# Recognition of a helical surface on a DUF305 protein

The binder covered a largely helical surface of a DUF305 domain-containing protein from Stackebrandtia, where small, nonpolar side chains lay between an acidic edge and an arginine-bearing segment near the N-terminus. All structures and outcomes here came from computation, not experiment.

Target sequence: MPHSQLSGHTRRAVLWGAGIATLSGCGLVRTDSTPIIDNTGALLPVLRTAADQMAGLQAAIDAGAGHEATLEMLRDDHAAHAEALAKLVGTDPPAGDAVVGDPVVGTLIEQEQAGYDQALEACVAALPEYVVLLGEIAACRASHVDVLGEL

Starting minibinder, 64 residues in three helices and their loops: MRFRLGFDEEIEELAKELAREYEEENPEGDFDDAAFFEELEADLDAETAVKAFVSFRVYLWLRR

In silico complex, binder last:
């Protein structure tokens, strides 16, 4: 019952304390580690992948793979990420290279899984100012794997 | 969720509950990710904070 109602406090901190204390309580510190990623270096591969995934979903839609409304939603997520990343880097979003495979949906799943791994790795290594965007991208790509697996 | 994030199940379960609670407080979906991550980072090491944040965002996304 660690989820009882709490008020007057930062609810997330209390819930984490109730559930997380045995997981990481002693290890909680600000790291003194030197940041391992410079400015926009790690953002460029993630941006390229977003453009590629957007193009791949568009190609699947154009090929009549079915589930068009779902695929359009997934494509639009990548487009938004490409736009956000491009703004941080200071460039226009690149044209993506679609990888068209057979089966189409299975190829998309593989691409989203690889994209998740890439974005998570970048997120763990990122400076704090980029962590939120990269974490959102990683989560979105993971969610896309789940959605595509249900088609 | 079929896709496994590869994190500790207790981190994933707590992130899911936090996502549900946050959506109840912000029904319009106006979630401040930066503020949330800063709270996690204050209480957790950087890698664990990232895992919790990613788990949280997955569960928010799947509920839309």
């Amino acid at each position: 019952m660690p989820h009882s109602q709490l008020s007057g406090h930062t609810r997330r901190a209390v819930l984490w304390g109730a559930g997380i204390a045995t997981l990481s309580g002693c290890g909680l510190v600000r790291t003194d580690s030197t940041p391992i990623i410079d400015n926009t270096g790690a953002l460029l591969p993630v941006l390229r992948t977003a453009a590629d995934q957007m193009a791949g979903l568009q190609a699947a839609i154009d090929a009549g793979a079915g589930h068009e409304a779902t695929l359009e939603m997934l494509r639009d997520d990548h487009a938004a990420h490409a736009e956000a990343l491009a703004k941080l880097v200071g460039t226009d979003p690149p044209a993506g290279d679609a990888v068209v495979g057979d089966p189409v949906v299975g190829t998309l799943i593989e691409q989203e899984q690889a994209g998740y791994d890439q974005a998570l790795e970048a997120c763990v290594a990122a400076l704090p100012e980029y962590v939120v965007l990269l974490g959102e991208i990683a989560a979105c790509r993971a969610s896309h794997v789940d959605v595509l697996g249900e088609l | 969720m079929r896709f496994r994030l590869g994190f500790d199940e207790e981190i994933e379960e707590l992130a899911k509950e936090l996502a549900r609670e946050y959506e109840e407080e912000n029904p319009e979906g106006d979630f401040d990710d930066a503020a949330f991550f800063e709270e996690l980072e204050a209480d957790l090491d950087a890698e664990t904070a990232v895992k919790a944040f990613v788990s949280f965002r997955v569960y928010l996304w799947l509920r839309r």

Each variant was built on the baseline, the best design so far, and compared with it. Mutations always refer to the binder.

## The first helix and the outlying contacts

Between the baseline and Glu10→Asp, the better predicted binder was the baseline. Glu10, in the first helix, had rested against the target's Leu23. Aspartate keeps the charge but is one methylene shorter, which may have cost that packing, although the variant could not be placed reliably enough to tell.

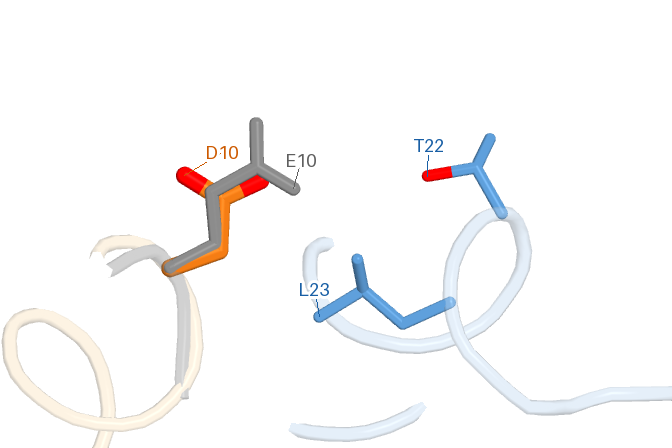
Glu10→Asp overlaid on the baseline pose near Thr22 and Leu23, with the old side chain gray, the new one orange and target residues blue. Throughout, dashed lines are the polar contacts of just the one model drawn; the text goes by what most predictions agree on, which may be fewer bonds.

For Leu18→Ile + Tyr22→Asp, the predicted binding outlook was negative. In the same helix, Leu18 had packed against the target's Arg12 and Trp16, while Tyr22 had no stable partner. Both replacements are less favorable to helix formation, a possible cause, but no dependable complex emerged.

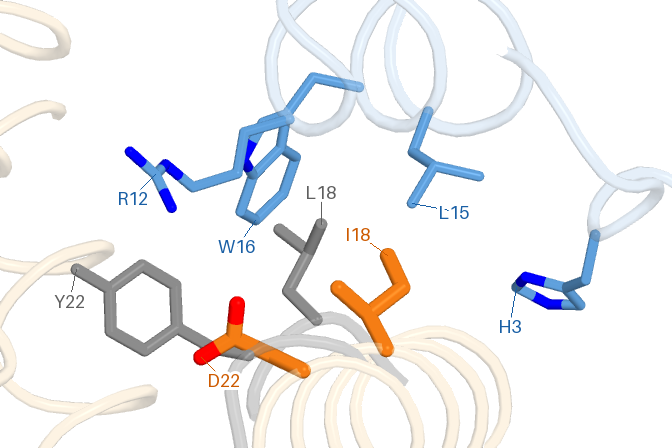
Leu18→Ile + Tyr22→Asp overlaid on the baseline pose near the target's Arg12, Leu15 and Trp16.

Thr48→Ser + Arg64→Asn gave a weaker predicted hit than the baseline. Thr48, in the third helix, had only grazed the target's Ser24, whereas the terminal Arg64 had formed a salt bridge with its Asp77. Neutral asparagine cannot form that ion pair, but the binding mode was uncertain and neither mutation could be singled out.

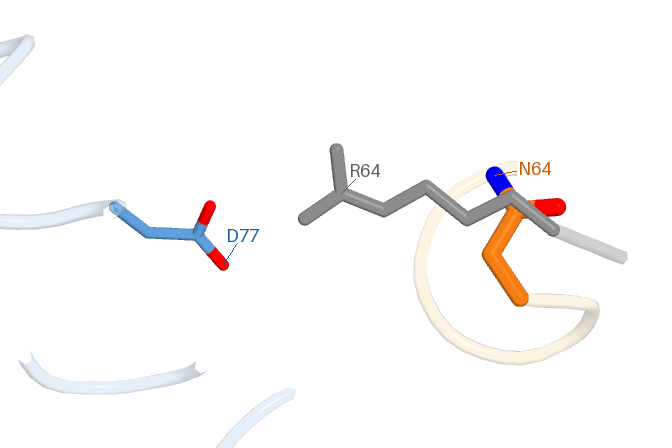
Thr48→Ser + Arg64→Asn overlaid on the baseline pose, showing position 64 and the target's Asp77.

Leu40→Ile left predicted binding about as it was, and the baseline stayed. Either isomer packed from the second helix onto the target's Trp16. Elsewhere, the binder's Glu47 gained contact with the target's Val124, and the Arg64 salt bridge disappeared without a net penalty.

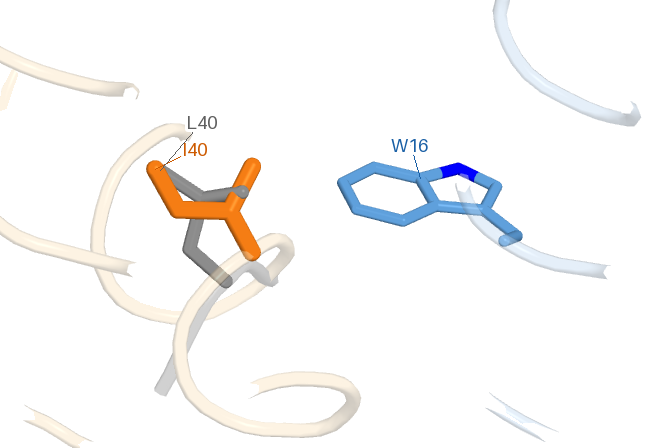
Leu40→Ile beside the target's Trp16.

Arg64→His brought a predicted loss in complex formation, with no trustworthy pose. Histidine is shorter and mostly uncharged, a poor substitute opposite the target's Asp77. Since the preceding variant had tolerated losing that salt bridge, the ion pair was probably not the whole explanation.

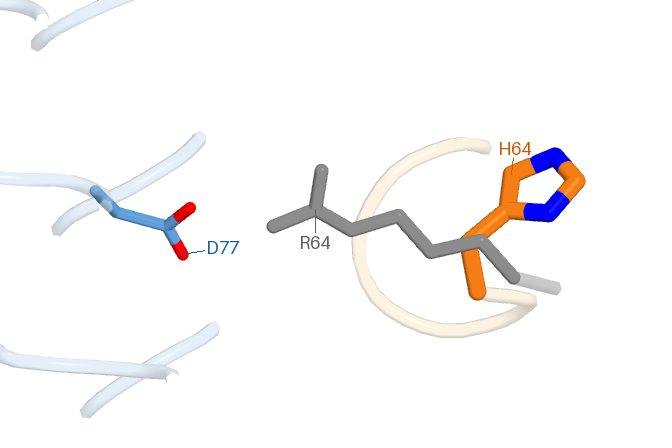
Arg64→His overlaid on the baseline pose near the target's Asp77.

## Around the second helix

The computed outcome of Glu39→Ser for engagement of the target was an improvement, making it the new baseline. Glu39 had formed a salt bridge with the target's Arg12, while serine only brushed Leu15. The binder shifted, losing some first-helix packing as its Glu47, Arg57 and Trp61 reached the target's Val124, Ala139 and Met73, respectively. Giving up the ion pair may have let the third helix settle better.

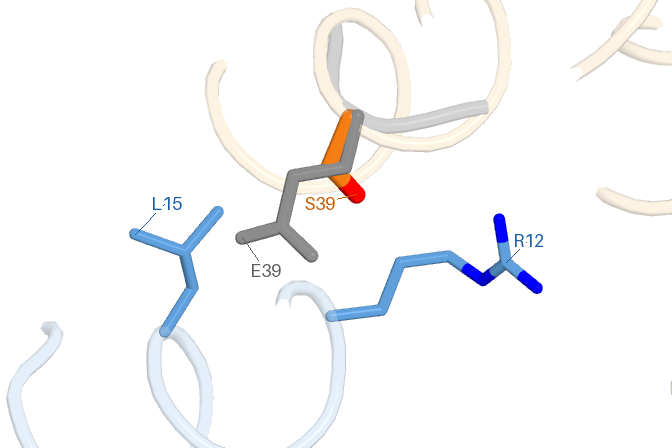
Glu39→Ser near the target's Arg12 and Leu15, with the old binder overlaid on the new pose.

Against that baseline, Ala34→Asp + Phe37→Tyr was the better predicted binder, and both mutations were carried forward. Position 34 still barely met the target's Val132, and tyrosine preserved the aromatic packing on Val131. The pose moved, bringing the binder's Val54 onto the target's Ala138. These modest local changes did not explain the gain or show which mutation produced it.

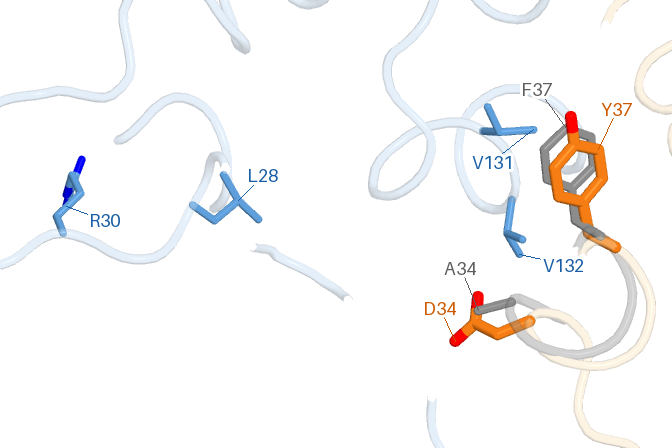
Ala34→Asp + Phe37→Tyr near the target's Leu28, Val131 and Val132.

The modelled outlook for Ala35→Ile + Phe53→Leu was unfavorable. Ile35 added a contact with the target's Trp16. In the third helix, however, Phe53 had lain over the target's Val132 and Gly135, and leucine only skimmed Val131 and Val132. A flat ring suits the space above a glycine, but either mutation could have caused the loss.

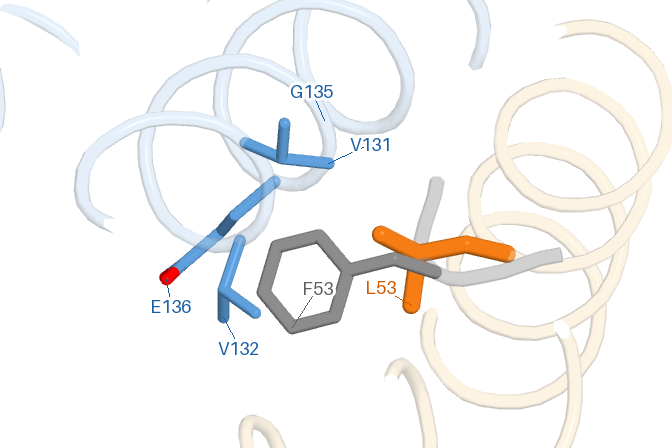
Ala35→Ile + Phe53→Leu, showing position 53 near the target's Val131, Val132 and Gly135.

Glu21→Phe + Leu40→Phe was a far weaker predicted hit. In this baseline, Glu21 in the first helix had a salt bridge to the target's Arg11; phenylalanine packed on Arg12 instead. Position 40 had no lasting contact before or after. The binder moved and lost the backbone hydrogen bond from its Leu5 to the target's Tyr116, suggesting that the added bulk disturbed the wider fit.

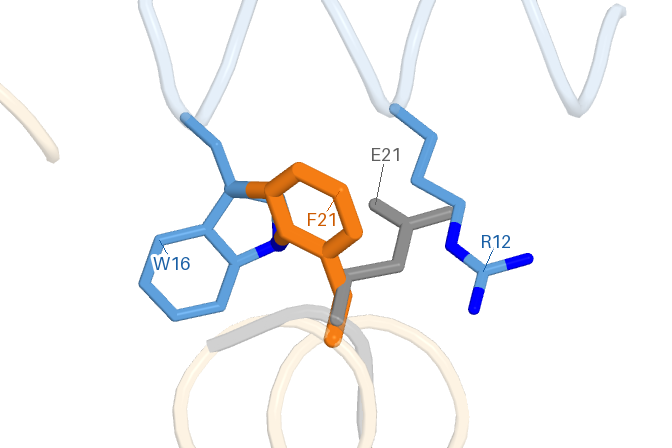
Glu21→Phe + Leu40→Phe, showing position 21 near the target's Arg12 and Trp16, with the old binder overlaid on the new pose.

## The third helix and its surroundings

Val58→His strengthened predicted binding and became the baseline. Valine had touched only the target's Ala139. In a shifted pose, histidine covered Ala139, Ala142 and Ser143 and hydrogen-bonded to Asp146. Its ring apparently suited a site where a shallow alanine patch meets a carboxylate, offering both a flat face and a polar edge.

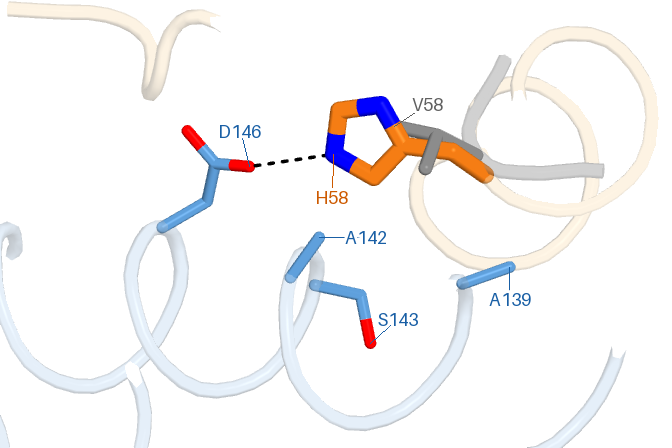
Val58→His beside the target's Ala139, Ala142, Ser143 and Asp146.

Phe53→Tyr made little difference to computed complex formation and was not kept. Tyrosine retained the packing on the target's Val132 and Gly135 and added packing and a hydrogen bond with Glu136. Meanwhile, the binder's Tyr37 slipped off Val132, which may have offset the new bond.

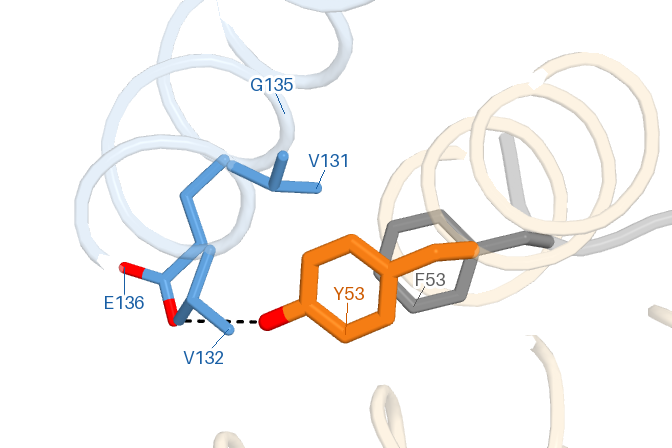
Phe53→Tyr beside the target's Val132, Gly135 and Glu136.

The result of His58→Ile was a large predicted loss of engagement. Isoleucine still covered the target's Ala139 and Ala142, but missed Ser143 and could not hydrogen-bond to Asp146. As the pose shifted, the backbone of the binder's Phe3 also lost its bond to Asp146. Nonpolar bulk alone seemed inadequate here.

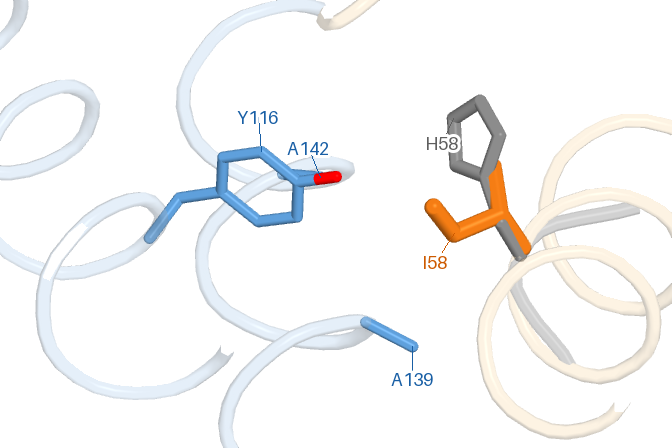
His58→Ile near the target's Ala139 and Ala142, with the old binder overlaid on the new pose.

Compared with Phe36→Trp, the baseline was expected to bind better. Neither ring, on the second helix, made a persistent target contact. The binder nevertheless moved, and its Trp61 exchanged the target's Asp77 and Ala139 for His144 and Val147. The larger ring presumably acted indirectly, perhaps through the binder's own packing.

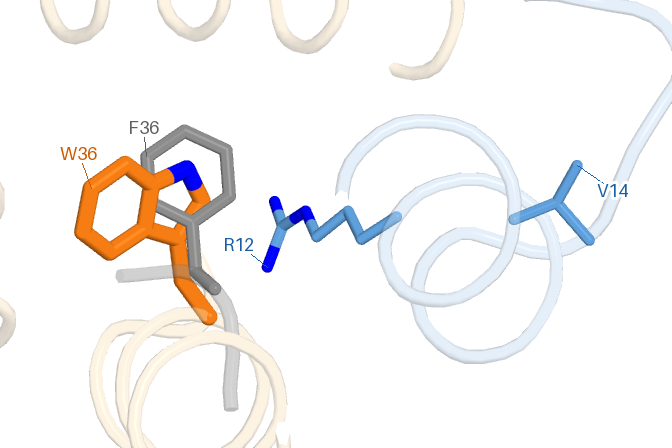
Phe36→Trp near the target's Arg12 and Val14.

Prospects for binding were computed to worsen with Ser39→Leu + His58→Val. Leu39 just reached the target's Ile20, where serine had by now no regular partner. Valine retreated to Ala139 alone, giving up the hydrogen bond to Asp146. This agreed with the earlier results at position 58, though Leu39 may have contributed.

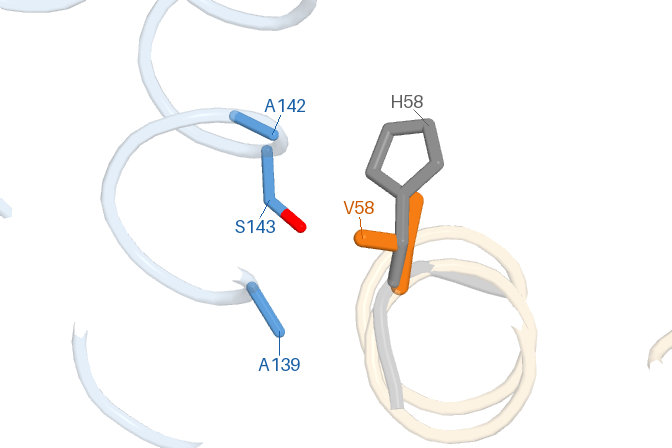
Ser39→Leu + His58→Val, showing position 58 near the target's Ala139, Ala142 and Ser143, with the old binder overlaid on the new pose.

Glu21→Lys + Phe53→Leu was a comparable predicted hit, so the baseline stood. Position 21 now lacked a stable target contact with either charge. Leu53 packed on the target's Val131 in place of Val132 and Gly135. An aromatic ring was thus dispensable in this setting, which cautioned against blaming leucine alone for the earlier loss alongside Ile35.

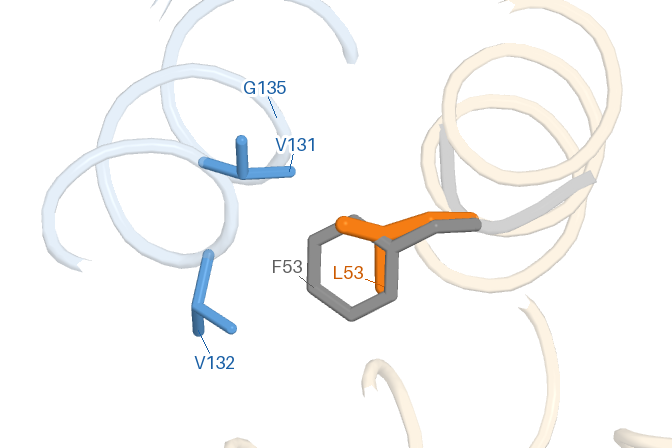
Glu21→Lys + Phe53→Leu, showing position 53 near the target's Val131, Val132 and Gly135, with the old binder overlaid on the new pose.

## The two ends of the binder

Phe3→Tyr + Trp61→Tyr strengthened modelled binding, and the pair entered the baseline. In the N-terminal loop, Tyr3 kept the packing on the target's Gln113, Tyr116, Ala142 and Val145 and the backbone hydrogen bond to Asp146. Late in the third helix, Tyr61 retained Ala139, Cys140 and Ser143 but released Asp77. The pose shifted, yet no added contact explained the gain, and neither tyrosine was tested alone.

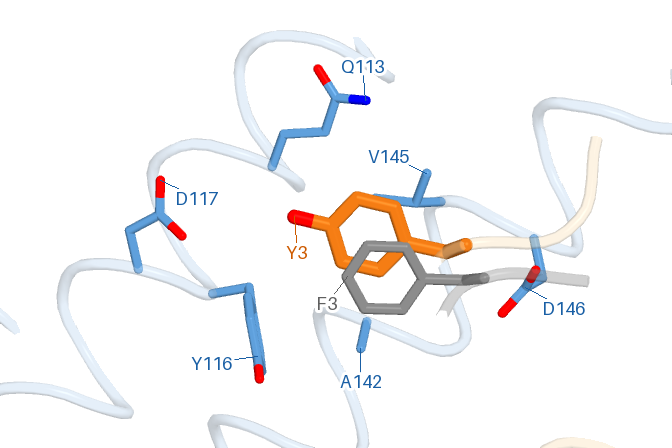
Phe3→Tyr + Trp61→Tyr, showing position 3 among the target's Gln113, Tyr116, Ala142, Val145 and Asp146.

The predicted consequence of Leu62→Ser for complex formation was a loss. Leucine, at the end of the third helix, had packed against the target's Ser143 and Asp146. Serine reached neither, and the binder moved. Even these polar residues seemed to benefit from a sizeable side chain lying against them.

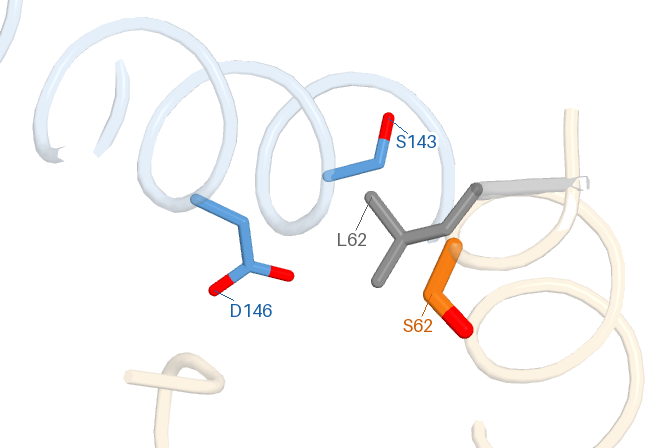
Leu62→Ser near the target's Ser143 and Asp146.

## What the target wanted

The best design carried Phe3→Tyr + Ala34→Asp + Phe37→Tyr + Glu39→Ser + Val58→His + Trp61→Tyr. It was predicted to bind far better than the start, with a confidently modelled interface.

Final sequence: MRYRLGFDEEIEELAKELAREYEEENPEGDFDDDAFYESLEADLDAETAVKAFVSFRHYLYLRR

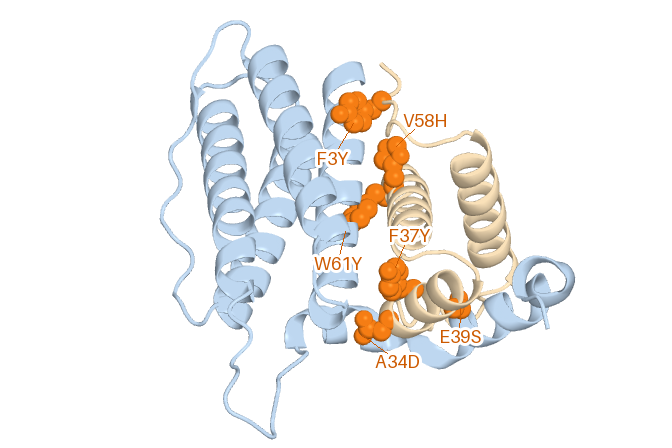
The final complex, with the target pale blue, the binder pale orange and side chains differing from the start as orange spheres.

The predictions favored a third helix laid along the target's small residues from Gly135 to Ser143. The clearest preference was for histidine at binder position 58, combining packing with a hydrogen bond to the target's Asp146. Leucine at 62 and arginine at 64 were preferred to their replacements, while position 53 accepted phenylalanine, tyrosine and, in one pairing, leucine. The binder's Val50, Val54 and Tyr61 completed this face.

Alongside it, the binder's Tyr3, Leu5 and Phe7 supplied nonpolar packing around the target's Tyr116 and Leu120, with backbone hydrogen bonds to Tyr116 and Asp146. The binder's Tyr37 covered the target's Val131 and Val132, and its Glu25 paired with the target's Arg12.

The predictions also favored serine over glutamate at binder position 39, despite the lost salt bridge. They argued against branched nonpolar residues at 58, shortened side chains at 10, 62 or 64, tryptophan at 36, and paired phenylalanines at 21 and 40.